An antibody Fv against a BTB domain-containing protein from Rhizophagus irregularis

The surface this antibody covers is a helical stretch and neighbouring loop near the start of a BTB domain-containing protein from Rhizophagus irregularis. It mixes exposed hydrophobic side chains with a few charged ones. Every structure and binding verdict here comes from computation, and none from experiment.

The target sequence is: MYTGRVKDVLTDLEEWIDLLYGSSRFIIPFLIQKCEKSISKYVNNDNVEEITKIATDCGAEQLLRYCQKLESKNRDALYLLDI

The starting antibody is: VH: EVQLVESGGGLIQPGGSLRLSCAASGLTSFGSVWSWVRQAPGKGLEWVSVILGGSPTRYADSVKGRFTISRDNSKNTLYLQMNSLRAEDTAVYYCARAYKDDESWGQGTLVTVSS VL: DIQMTQSPSSLSASVGDRVTITCQASQDISKYLNWYQQKPGKAPKLLIYDASSLQTGVPSRFSGSGSGTDFTFTISSLQPEDIATYYCQQVNNGVLTFGQGTRLEIK

Predicted starting complex, target first:
């Protein structure tokens, strides 16, 4: 028997990303900013490229700038190690 | 695709209460934005209320304190509790859901408030 | 509160005509304006979001432009199935406001 029920609990990152899509569609600036701050706590080297794409899709400029800054630091660190 | 079906409309006297339901078919994301929009006969669209993921909620000034939007995730259903109904609340009530690029609307349910 | 004023209230045009509807906001709303189509007896349908972005599945004859307070909706070549009432809608902090609507008829 298949249930169509949505999971009772999503991961914190998945929930924040879903809320970012909703709040960006309805232009709720306070909620967009809250989503950006919360998502930034989960950003790391493994997911920064994916989160950059999400921030671009949603027009989440603060999150986008945060991700771009982290990517720039990663390029600088890799350059230094090539020495 | 998500399909939406409103129910609970009908004829009610001023001062009465009704609860509208909007049942969604298929799975819906936690981050969906749900809204109620109404249209009085022969008139334009009027936004009523919105809920995003259970919070926050927003209401039009004309319904604040009288209407309450809520959602039951386990039943995939949106509600509008309407109290202290007035003649000017007479309208077709639409529910709408937005998620990413998708936007769906129900067929509407008629609420008539008349003596 | 933000007021949205649509012009004209109604209009009649021939198949193939270019149709323009305008919407003016009482204050700067950036690009945060949507356009809806509502055919008689049907629910509204989103056509344009963020002033100029075309919703998926919407024919390319529909377009939108503007920012700030002055917005324009255009049908480049009117078709018989475009008989509808058109609404602009602004969104600000989760509060939505529709224009009064423009009823479009075919001559």
């Amino acid at each position: 028997m298949y249930t169509g029920r949505v999971k009772d609990v999503l991961t914190d990152l998945e929930e924040w990303i879903d809320l970012l899509y909703g709040s960006s569609r309805f232009i709720i600036p306070f909620l967009i900013q809250k989503c950006e701050k919360s998502i930034s706590k989960y950003v790391n080297n493994d997911n920064v490229e994916e989160i950059t794409k999400i921030a671009t899709d949603c027009g989440a400029e603060q999150l986008l700038r945060y991700c771009q800054k982290l990517e720039s630091k990663n390029r600088d660190a890799l350059y230094l190690l090539d020495i | 695709e998500v399909q939406l079906v409103e129910s609970g409309g009908g004829l009610i006297q001023p001062g009465g209460s009704l609860r509208l339901s909007c049942a969604a078919s298929g799975l819906t994301s936690f981050g969906s934005v749900w809204s109620w929009v109404r249209q009085a006969p022969g008139k334009g669209l009027e936004w009523v209320s919105v809920i995003l993921g259970g919070s926050p909620t927003r209401y039009a000034d004309s319904v604040k304190g009288r209407f309450t939007i809520s959602r039951d995730n386990s039943k995939n259903t949106l509600y509008l509790q309407m109290n202290s109904l007035r003649a000017e609340d007479t309208a077709v009530y639409y529910c709408a859901r937005a998620y990413k690029d998708d936007e769906s609307w129900g067929q509407g349910t008629l609420v008539t408030v008349s003596s | 509160d933000i007021q949205m004023t649509q012009s004209p209230s109604s209009l009649s045009a021939s198949v193939g005509d270019r149709v323009t509807i305008t919407c003016q906001a009482s204050q700067d709303i950036s690009k945060y304006l949507n356009w809806y189509q509502q055919k008689p007896g049907k629910a509204p349908k989103l056509l344009i979001y963020d002033a100029s972005s075309l919703q998926t599945g919407v024919p390319s004859r529909f377009s939108g432009s503007g920012s700030g307070t002055d917005f324009t909706f255009t049908i480049s070549s009117l078709q018989p199935e475009d008989i509808a009432t058109y609404y602009c809608q602004q969104v600000n902090n989760g509060v939505l406001t529709f224009g009064q609507g423009t009823r479009l008829e075919i001559k």

Numbering runs sequentially along each chain. Antibody residues are marked heavy or light, and unmarked residues belong to the target. At the outset, the heavy loops cover the region from Leu10 to Leu31, while the light chain meets Phe26 and Ile27. Each candidate is compared with the parent, the best design so far.

Following heavy Leu52Phe + heavy Pro56Trp, both in CDR-H2, the antibody is predicted to bind more strongly. Heavy Phe52 keeps the leucine's contacts with Leu19, Gly22, Ser23 and Leu31 and also reaches Phe26 and Ile28, while heavy Trp56 stays on Leu31. The pose shifts, and the hydrogen bond from heavy Tyr99 to Asp18 gives way to one from the heavy Gly31 backbone. Fuller hydrophobic coverage probably helps, though neither change is tested alone. This becomes the parent.

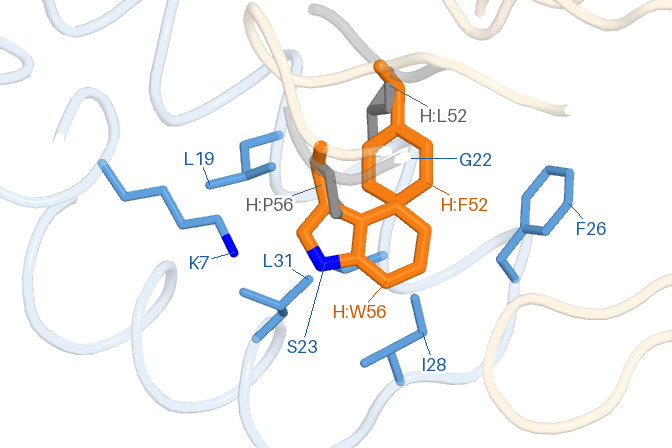
Heavy Leu52Phe + heavy Pro56Trp near Leu19, Phe26, Ile28 and Leu31, with old side chains gray, new ones orange and target residues blue. Dashes in these pictures mark polar contacts in a single prediction; a bond that most other predictions lack is treated as absent in the text.

Our model suggests that heavy Ser29Thr + heavy Ser32Val + heavy Val33Gln greatly enhances recognition. In CDR-H1, heavy Gln33 extends beyond Gly22 and Phe26 to Arg25, heavy Val32 grazes Asp18, and heavy Thr29 makes no lasting contact. The pose shifts, bringing heavy Phe30 against Leu10 and Ile17. Both the longer reach and the reseated ring may contribute. All three changes carry forward.

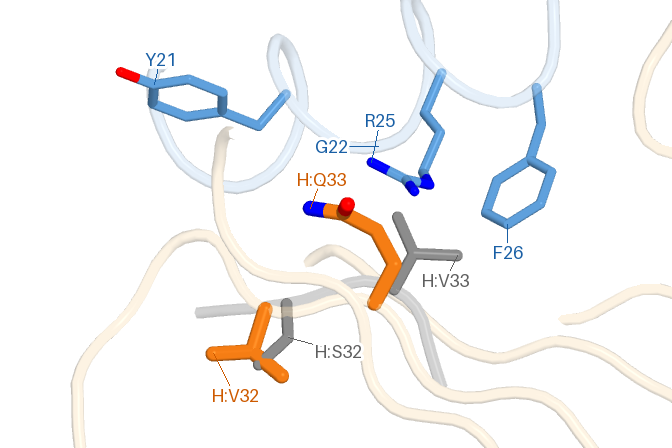
Heavy Val33Gln + heavy Ser32Val with Tyr21, Gly22, Arg25 and Phe26.

With heavy Gly31His + heavy Val32Lys + light Leu96Gln, predicted binding weakens sharply. The complex cannot be placed reliably, so we have only the old contacts. Heavy Gly31 bonds to Asp18 through its backbone, where a side chain may fit poorly, and glutamine puts a polar group where light Leu96 meets Phe26. The parent stays.

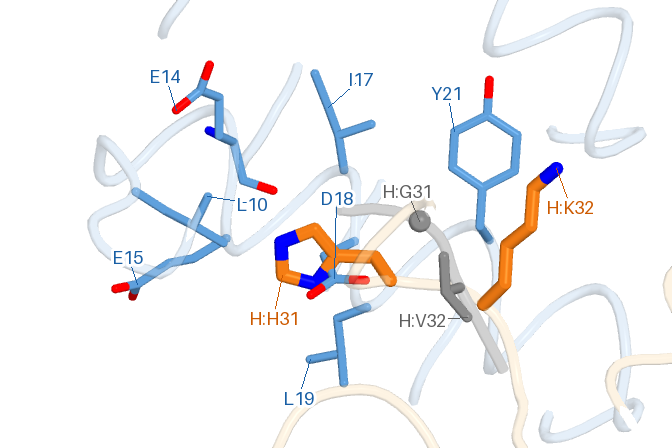
Heavy Gly31His + heavy Val32Lys near Glu14, Ile17 and Asp18.

The computed outcome for heavy Phe30Ser + heavy Gln33Val + heavy Phe52Leu is a large loss. Heavy Ser30 only brushes Glu15 and Asp18, where the ring covered Leu10, Glu14, Ile17 and Asp18. Heavy Val33 lets go of Arg25, heavy Leu52 loses Phe26 and Ile28, and the pose moves. Shrinking all three side chains probably leaves too much surface uncovered.

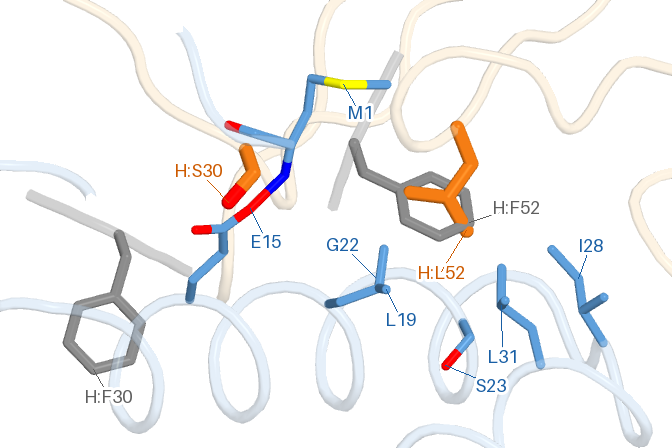
Heavy Phe52Leu + heavy Phe30Ser with Glu15, Leu19, Ile28 and Leu31.

What heavy Gly31Ile + heavy Ala98Asp + light Val91Phe does to predicted binding is reduce it greatly. No dependable arrangement emerges. In CDR-H3, heavy Ala98 lies against Arg25, so an acid looks sensible there, but burying a charge can be costly. The other changes may crowd the bond to Asp18 and the contact between light Val91 and Phe26.

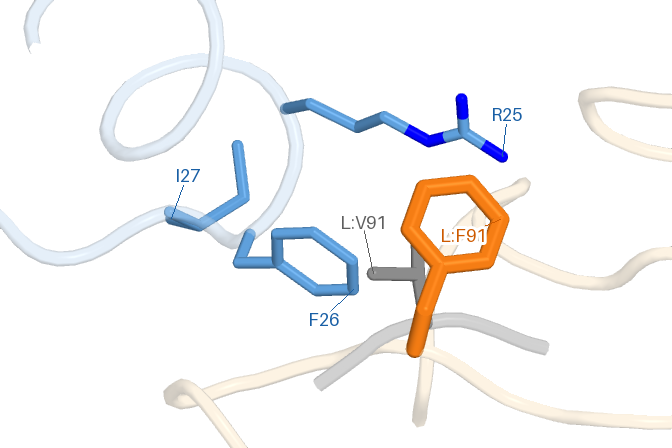
Light Val91Phe beside Arg25, Phe26 and Ile27.

For heavy Trp56Tyr + heavy Ala98Tyr, the predicted verdict is stabilizing. Heavy Tyr56 keeps Leu19 and Leu31 and trades the target's Phe30 for Ile28. Heavy Tyr98 touches both Arg25 and Phe26, where alanine met only Arg25, and a ring plausibly suits both arginine's flat charged group and an aromatic neighbour. Heavy Gln33 now meets Arg25 through a hydrogen bond rather than packing. This pair gives us a new parent.

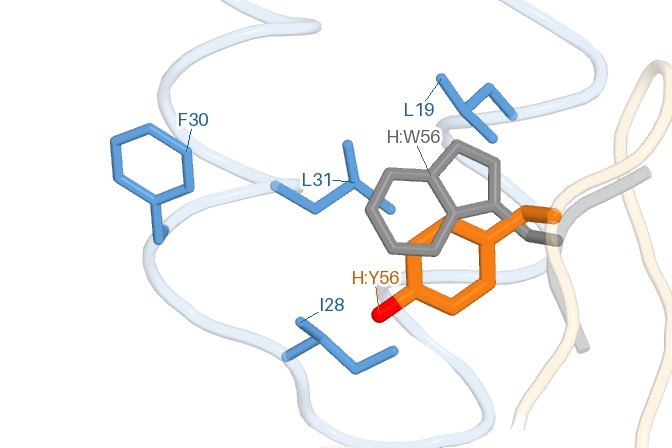
Heavy Trp56Tyr with the target's Leu19, Ile28, Phe30 and Leu31.

Following heavy Phe52Leu + heavy Tyr56Asp + light Leu96Ile, the antibody is expected to bind far more weakly. Heavy Leu52 retains only Gly22 and Phe26, and heavy Asp56 only Leu19, while light Ile96 still meets Phe26. Heavy Gln33 also loses its bond to Arg25. The likely trouble is that both rings leave the hydrophobic patch and a charge arrives.

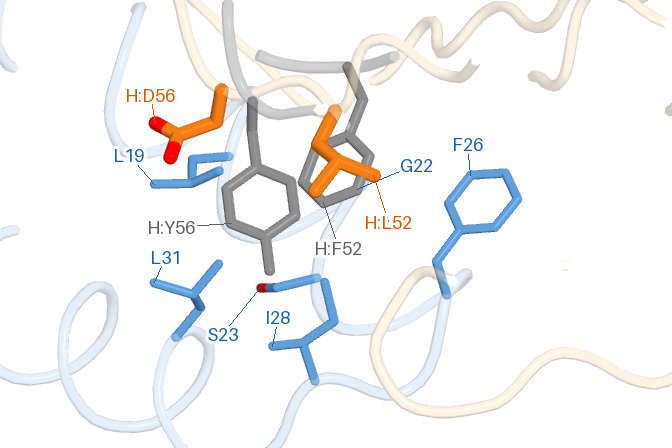
Heavy Phe52Leu + heavy Tyr56Asp facing Leu19, Phe26, Ile28 and Leu31.

Our model suggests that heavy Phe30Asn + heavy Tyr99Gly severely hinders recognition. Heavy Asn30 keeps none of the ring's contacts, and heavy Gly31 loses Asp18. Heavy Gly99 takes over the backbone bond to Arg25 from heavy Lys100, which now pairs with Asp57 but sits near the like-charged Lys53. These new polar contacts apparently cannot replace the lost packing.

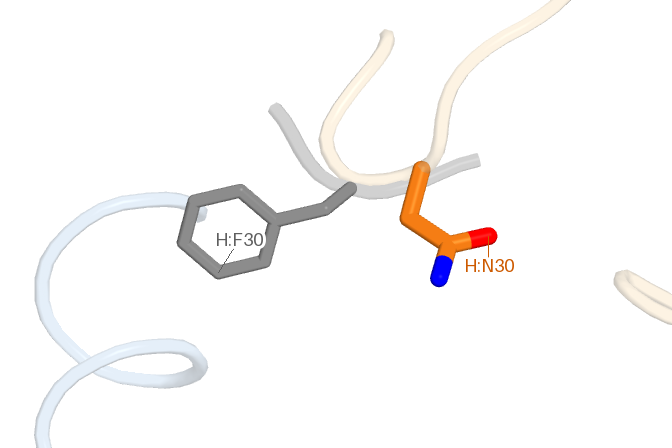
Heavy Phe30Asn, with no target residue close enough to be drawn.

With heavy Phe30Ser + heavy Gln33Val + light Gly94Pro, modelled binding falls steeply. The model settles on no trustworthy complex. The heavy changes remove the ring on Leu10 and the amide that bonds to Arg25. In CDR-L3, light Gly94 bonds backbone to backbone with Phe26, which proline, rigid and lacking an amide hydrogen, may prevent.

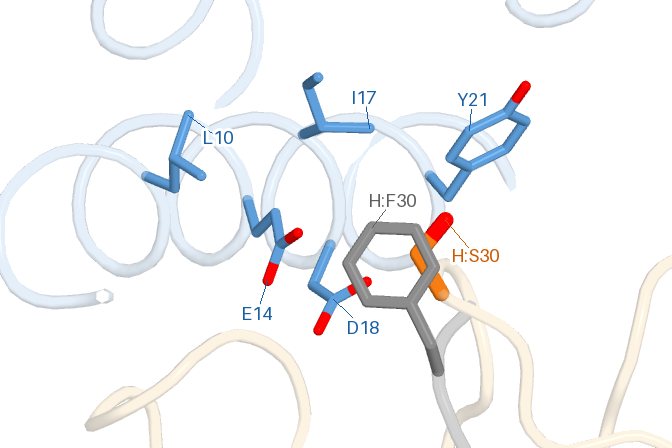
Heavy Phe30Ser near Leu10, Glu14, Ile17 and Asp18.

The predicted outcome for heavy Tyr56Asp + light Tyr32Asp is a major loss. Placement is again uncertain. In the parent, heavy Tyr56 covers Leu19, Ile28 and Leu31, and light Tyr32 in CDR-L1 covers Ile27. Both acids would face hydrocarbon, which offers little in return for the water they must shed.

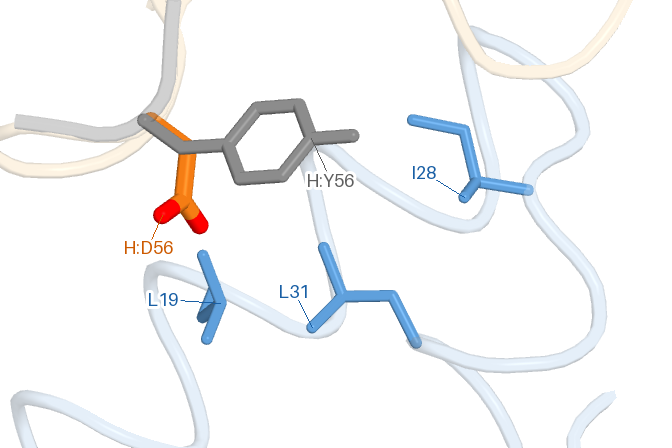
Heavy Tyr56Asp beside Leu19, Ile28 and Leu31.

What heavy Gly31Ser + heavy Val32Tyr + light Gly94Trp does to computed binding is cut it drastically. There is no reliable structure to inspect. Both glycines bond to the target through their backbones, so added side chains may disturb the close approach to Asp18 and Phe26. The bulkier heavy Tyr32 could also contribute.

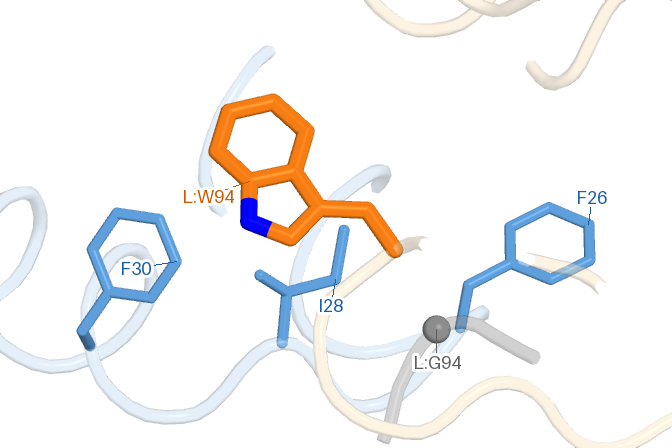
Light Gly94Trp near the target's Phe26, Ile28 and Phe30.

For heavy Gln33Val + light Val95Pro, the model's verdict is strongly destabilizing. The docking is unresolved, but valine cannot make glutamine's side-chain bond to Arg25. Light Val95 has no regular target contact, so any harm from proline would presumably come through the shape of CDR-L3.

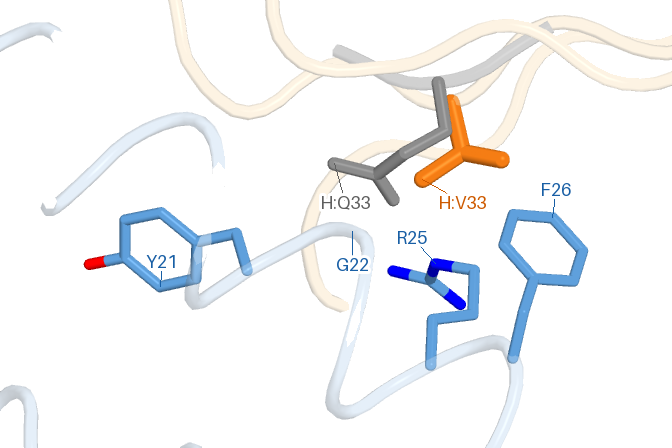
Heavy Gln33Val with Tyr21, Gly22, Arg25 and Phe26.

Following light Tyr32Ser + light Asn93Glu, the antibody is predicted to bind about as strongly as before. Light Ser32 only skims Ile27, while light Glu93 preserves the backbone bond to that residue, which plausibly depends little on the side chain. Heavy Leu27 picks up Gly4. The ring at light 32 looks dispensable in this combination, but without a gain we keep the parent.

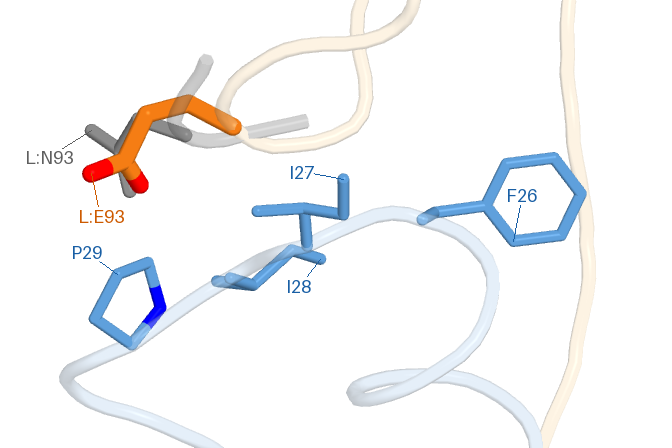
Light Asn93Glu alongside Phe26, Ile27, Ile28 and Pro29.

Our model suggests that heavy Gly31Leu + heavy Gln33Leu greatly impairs recognition. Heavy Leu31 touches Leu10 but gives up the bond to Asp18, and heavy Leu33 keeps only Phe26. The pose shifts, pulling heavy Phe30 off Glu14, Ile17 and Asp18. New salt bridges, from heavy Lys100 to Asp18 and heavy Glu103 to Arg25, seem unable to compensate.

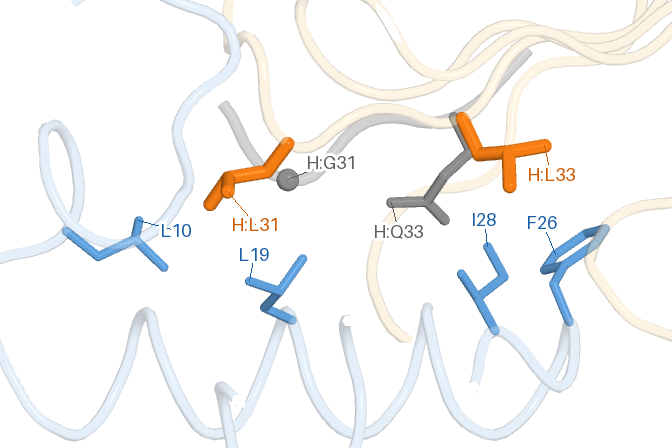
Heavy Gln33Leu + heavy Gly31Leu with Leu10, Leu19, Phe26 and Ile28.

With heavy Tyr98Phe + light Gly94Arg + light Leu96Phe, expected binding drops a long way. No convincing complex forms in the model. All three positions touch Phe26 in the parent, so the larger light side chains may overcrowd it. We cannot separate that from the missing hydroxyl at heavy 98.

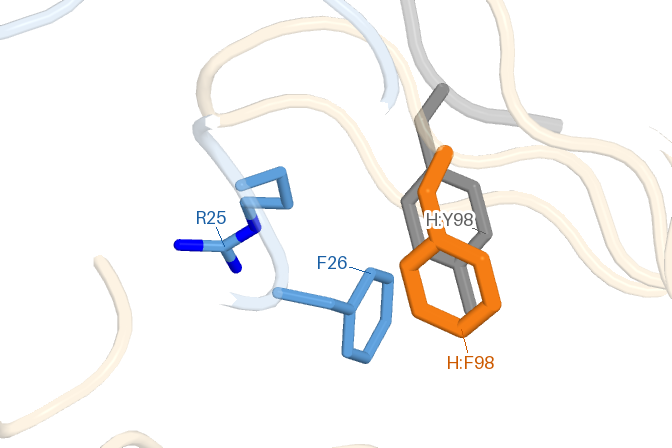
Heavy Tyr98Phe beside Arg25 and Phe26.

The modelled outcome for heavy Gln33Val + heavy Tyr98Ile is a substantial loss. Heavy Val33 leaves Gly22 and Arg25, and heavy Ile98 keeps Arg25 but loses Phe26. Heavy Phe52 also slips off Phe26, and heavy Lys100 loses its bond to Arg25. Although heavy Glu103 gains a salt bridge there, the fit around these two target residues appears to loosen.

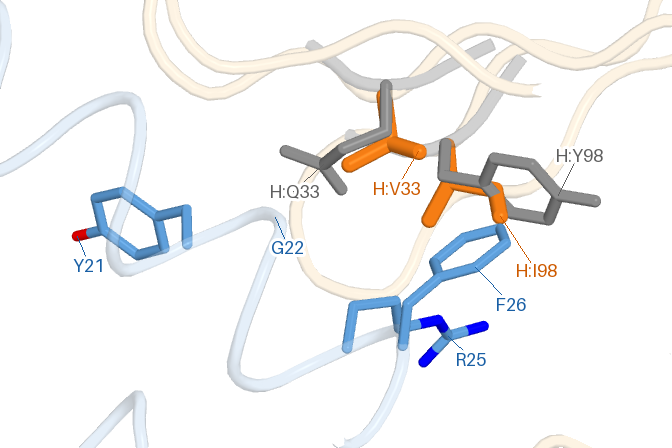
Heavy Gln33Val + heavy Tyr98Ile with Tyr21, Gly22, Arg25 and Phe26.

What heavy Gln33Val + heavy Tyr56Pro does to predicted binding is lower it sharply. Both are returns to starting residues: heavy Val33 holds only Phe26, and heavy Pro56 only Leu31. As the pose shifts, heavy Phe30 trades Glu14, Ile17 and Asp18 for Glu15. The salt bridge from heavy Glu103 to Arg25 returns, again seemingly a poor exchange.

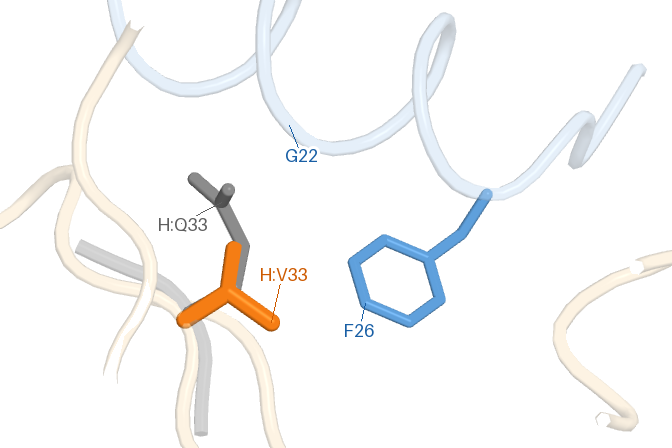
Heavy Gln33Val near Gly22 and Phe26.

The best design overall therefore carries heavy Ser29Thr + heavy Ser32Val + heavy Val33Gln + heavy Leu52Phe + heavy Pro56Tyr + heavy Ala98Tyr, with the light chain unchanged. It is predicted to bind far better than the start, through a confidently modelled interface.

Its sequence is: VH: EVQLVESGGGLIQPGGSLRLSCAASGLTTFGVQWSWVRQAPGKGLEWVSVIFGGSYTRYADSVKGRFTISRDNSKNTLYLQMNSLRAEDTAVYYCARYYKDDESWGQGTLVTVSS VL: DIQMTQSPSSLSASVGDRVTITCQASQDISKYLNWYQQKPGKAPKLLIYDASSLQTGVPSRFSGSGSGTDFTFTISSLQPEDIATYYCQQVNNGVLTFGQGTRLEIK

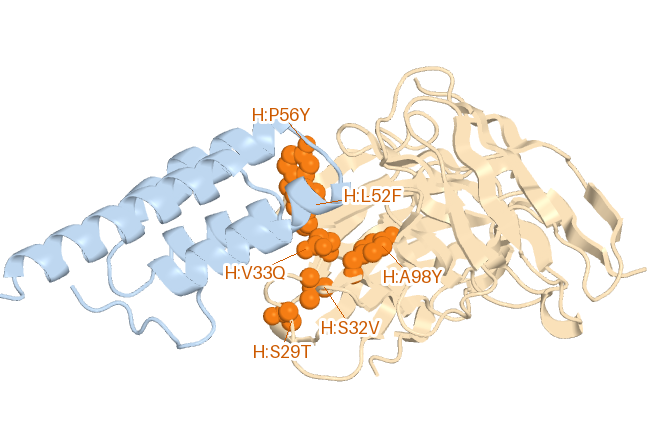
The whole final complex, with the target pale blue, the antibody pale orange and side chains that differ from the start as orange spheres.

So what does this target want? The predictions favor aromatic side chains on its exposed hydrophobic surface: phenylalanine at heavy 30 over Leu10 and Ile17, and phenylalanine at heavy 52 with tyrosine at heavy 56 over Leu19, Ile28 and Leu31. Around Arg25 and Phe26, they favor tyrosine at heavy 98 and a long, hydrogen-bonding glutamine at heavy 33, with modest hydrophobic residues at light 91 and 96. They also favor glycine at heavy 31 and light 94, whose backbones bond to Asp18 and Phe26. Light 32 and 93 appear more forgiving.

They argue against shrinking the heavy rings, placing acids against hydrophobic patches, crowding Phe26, or trading close packing for salt bridges. Because the changes always come in groups, these preferences are inferences about positions working together.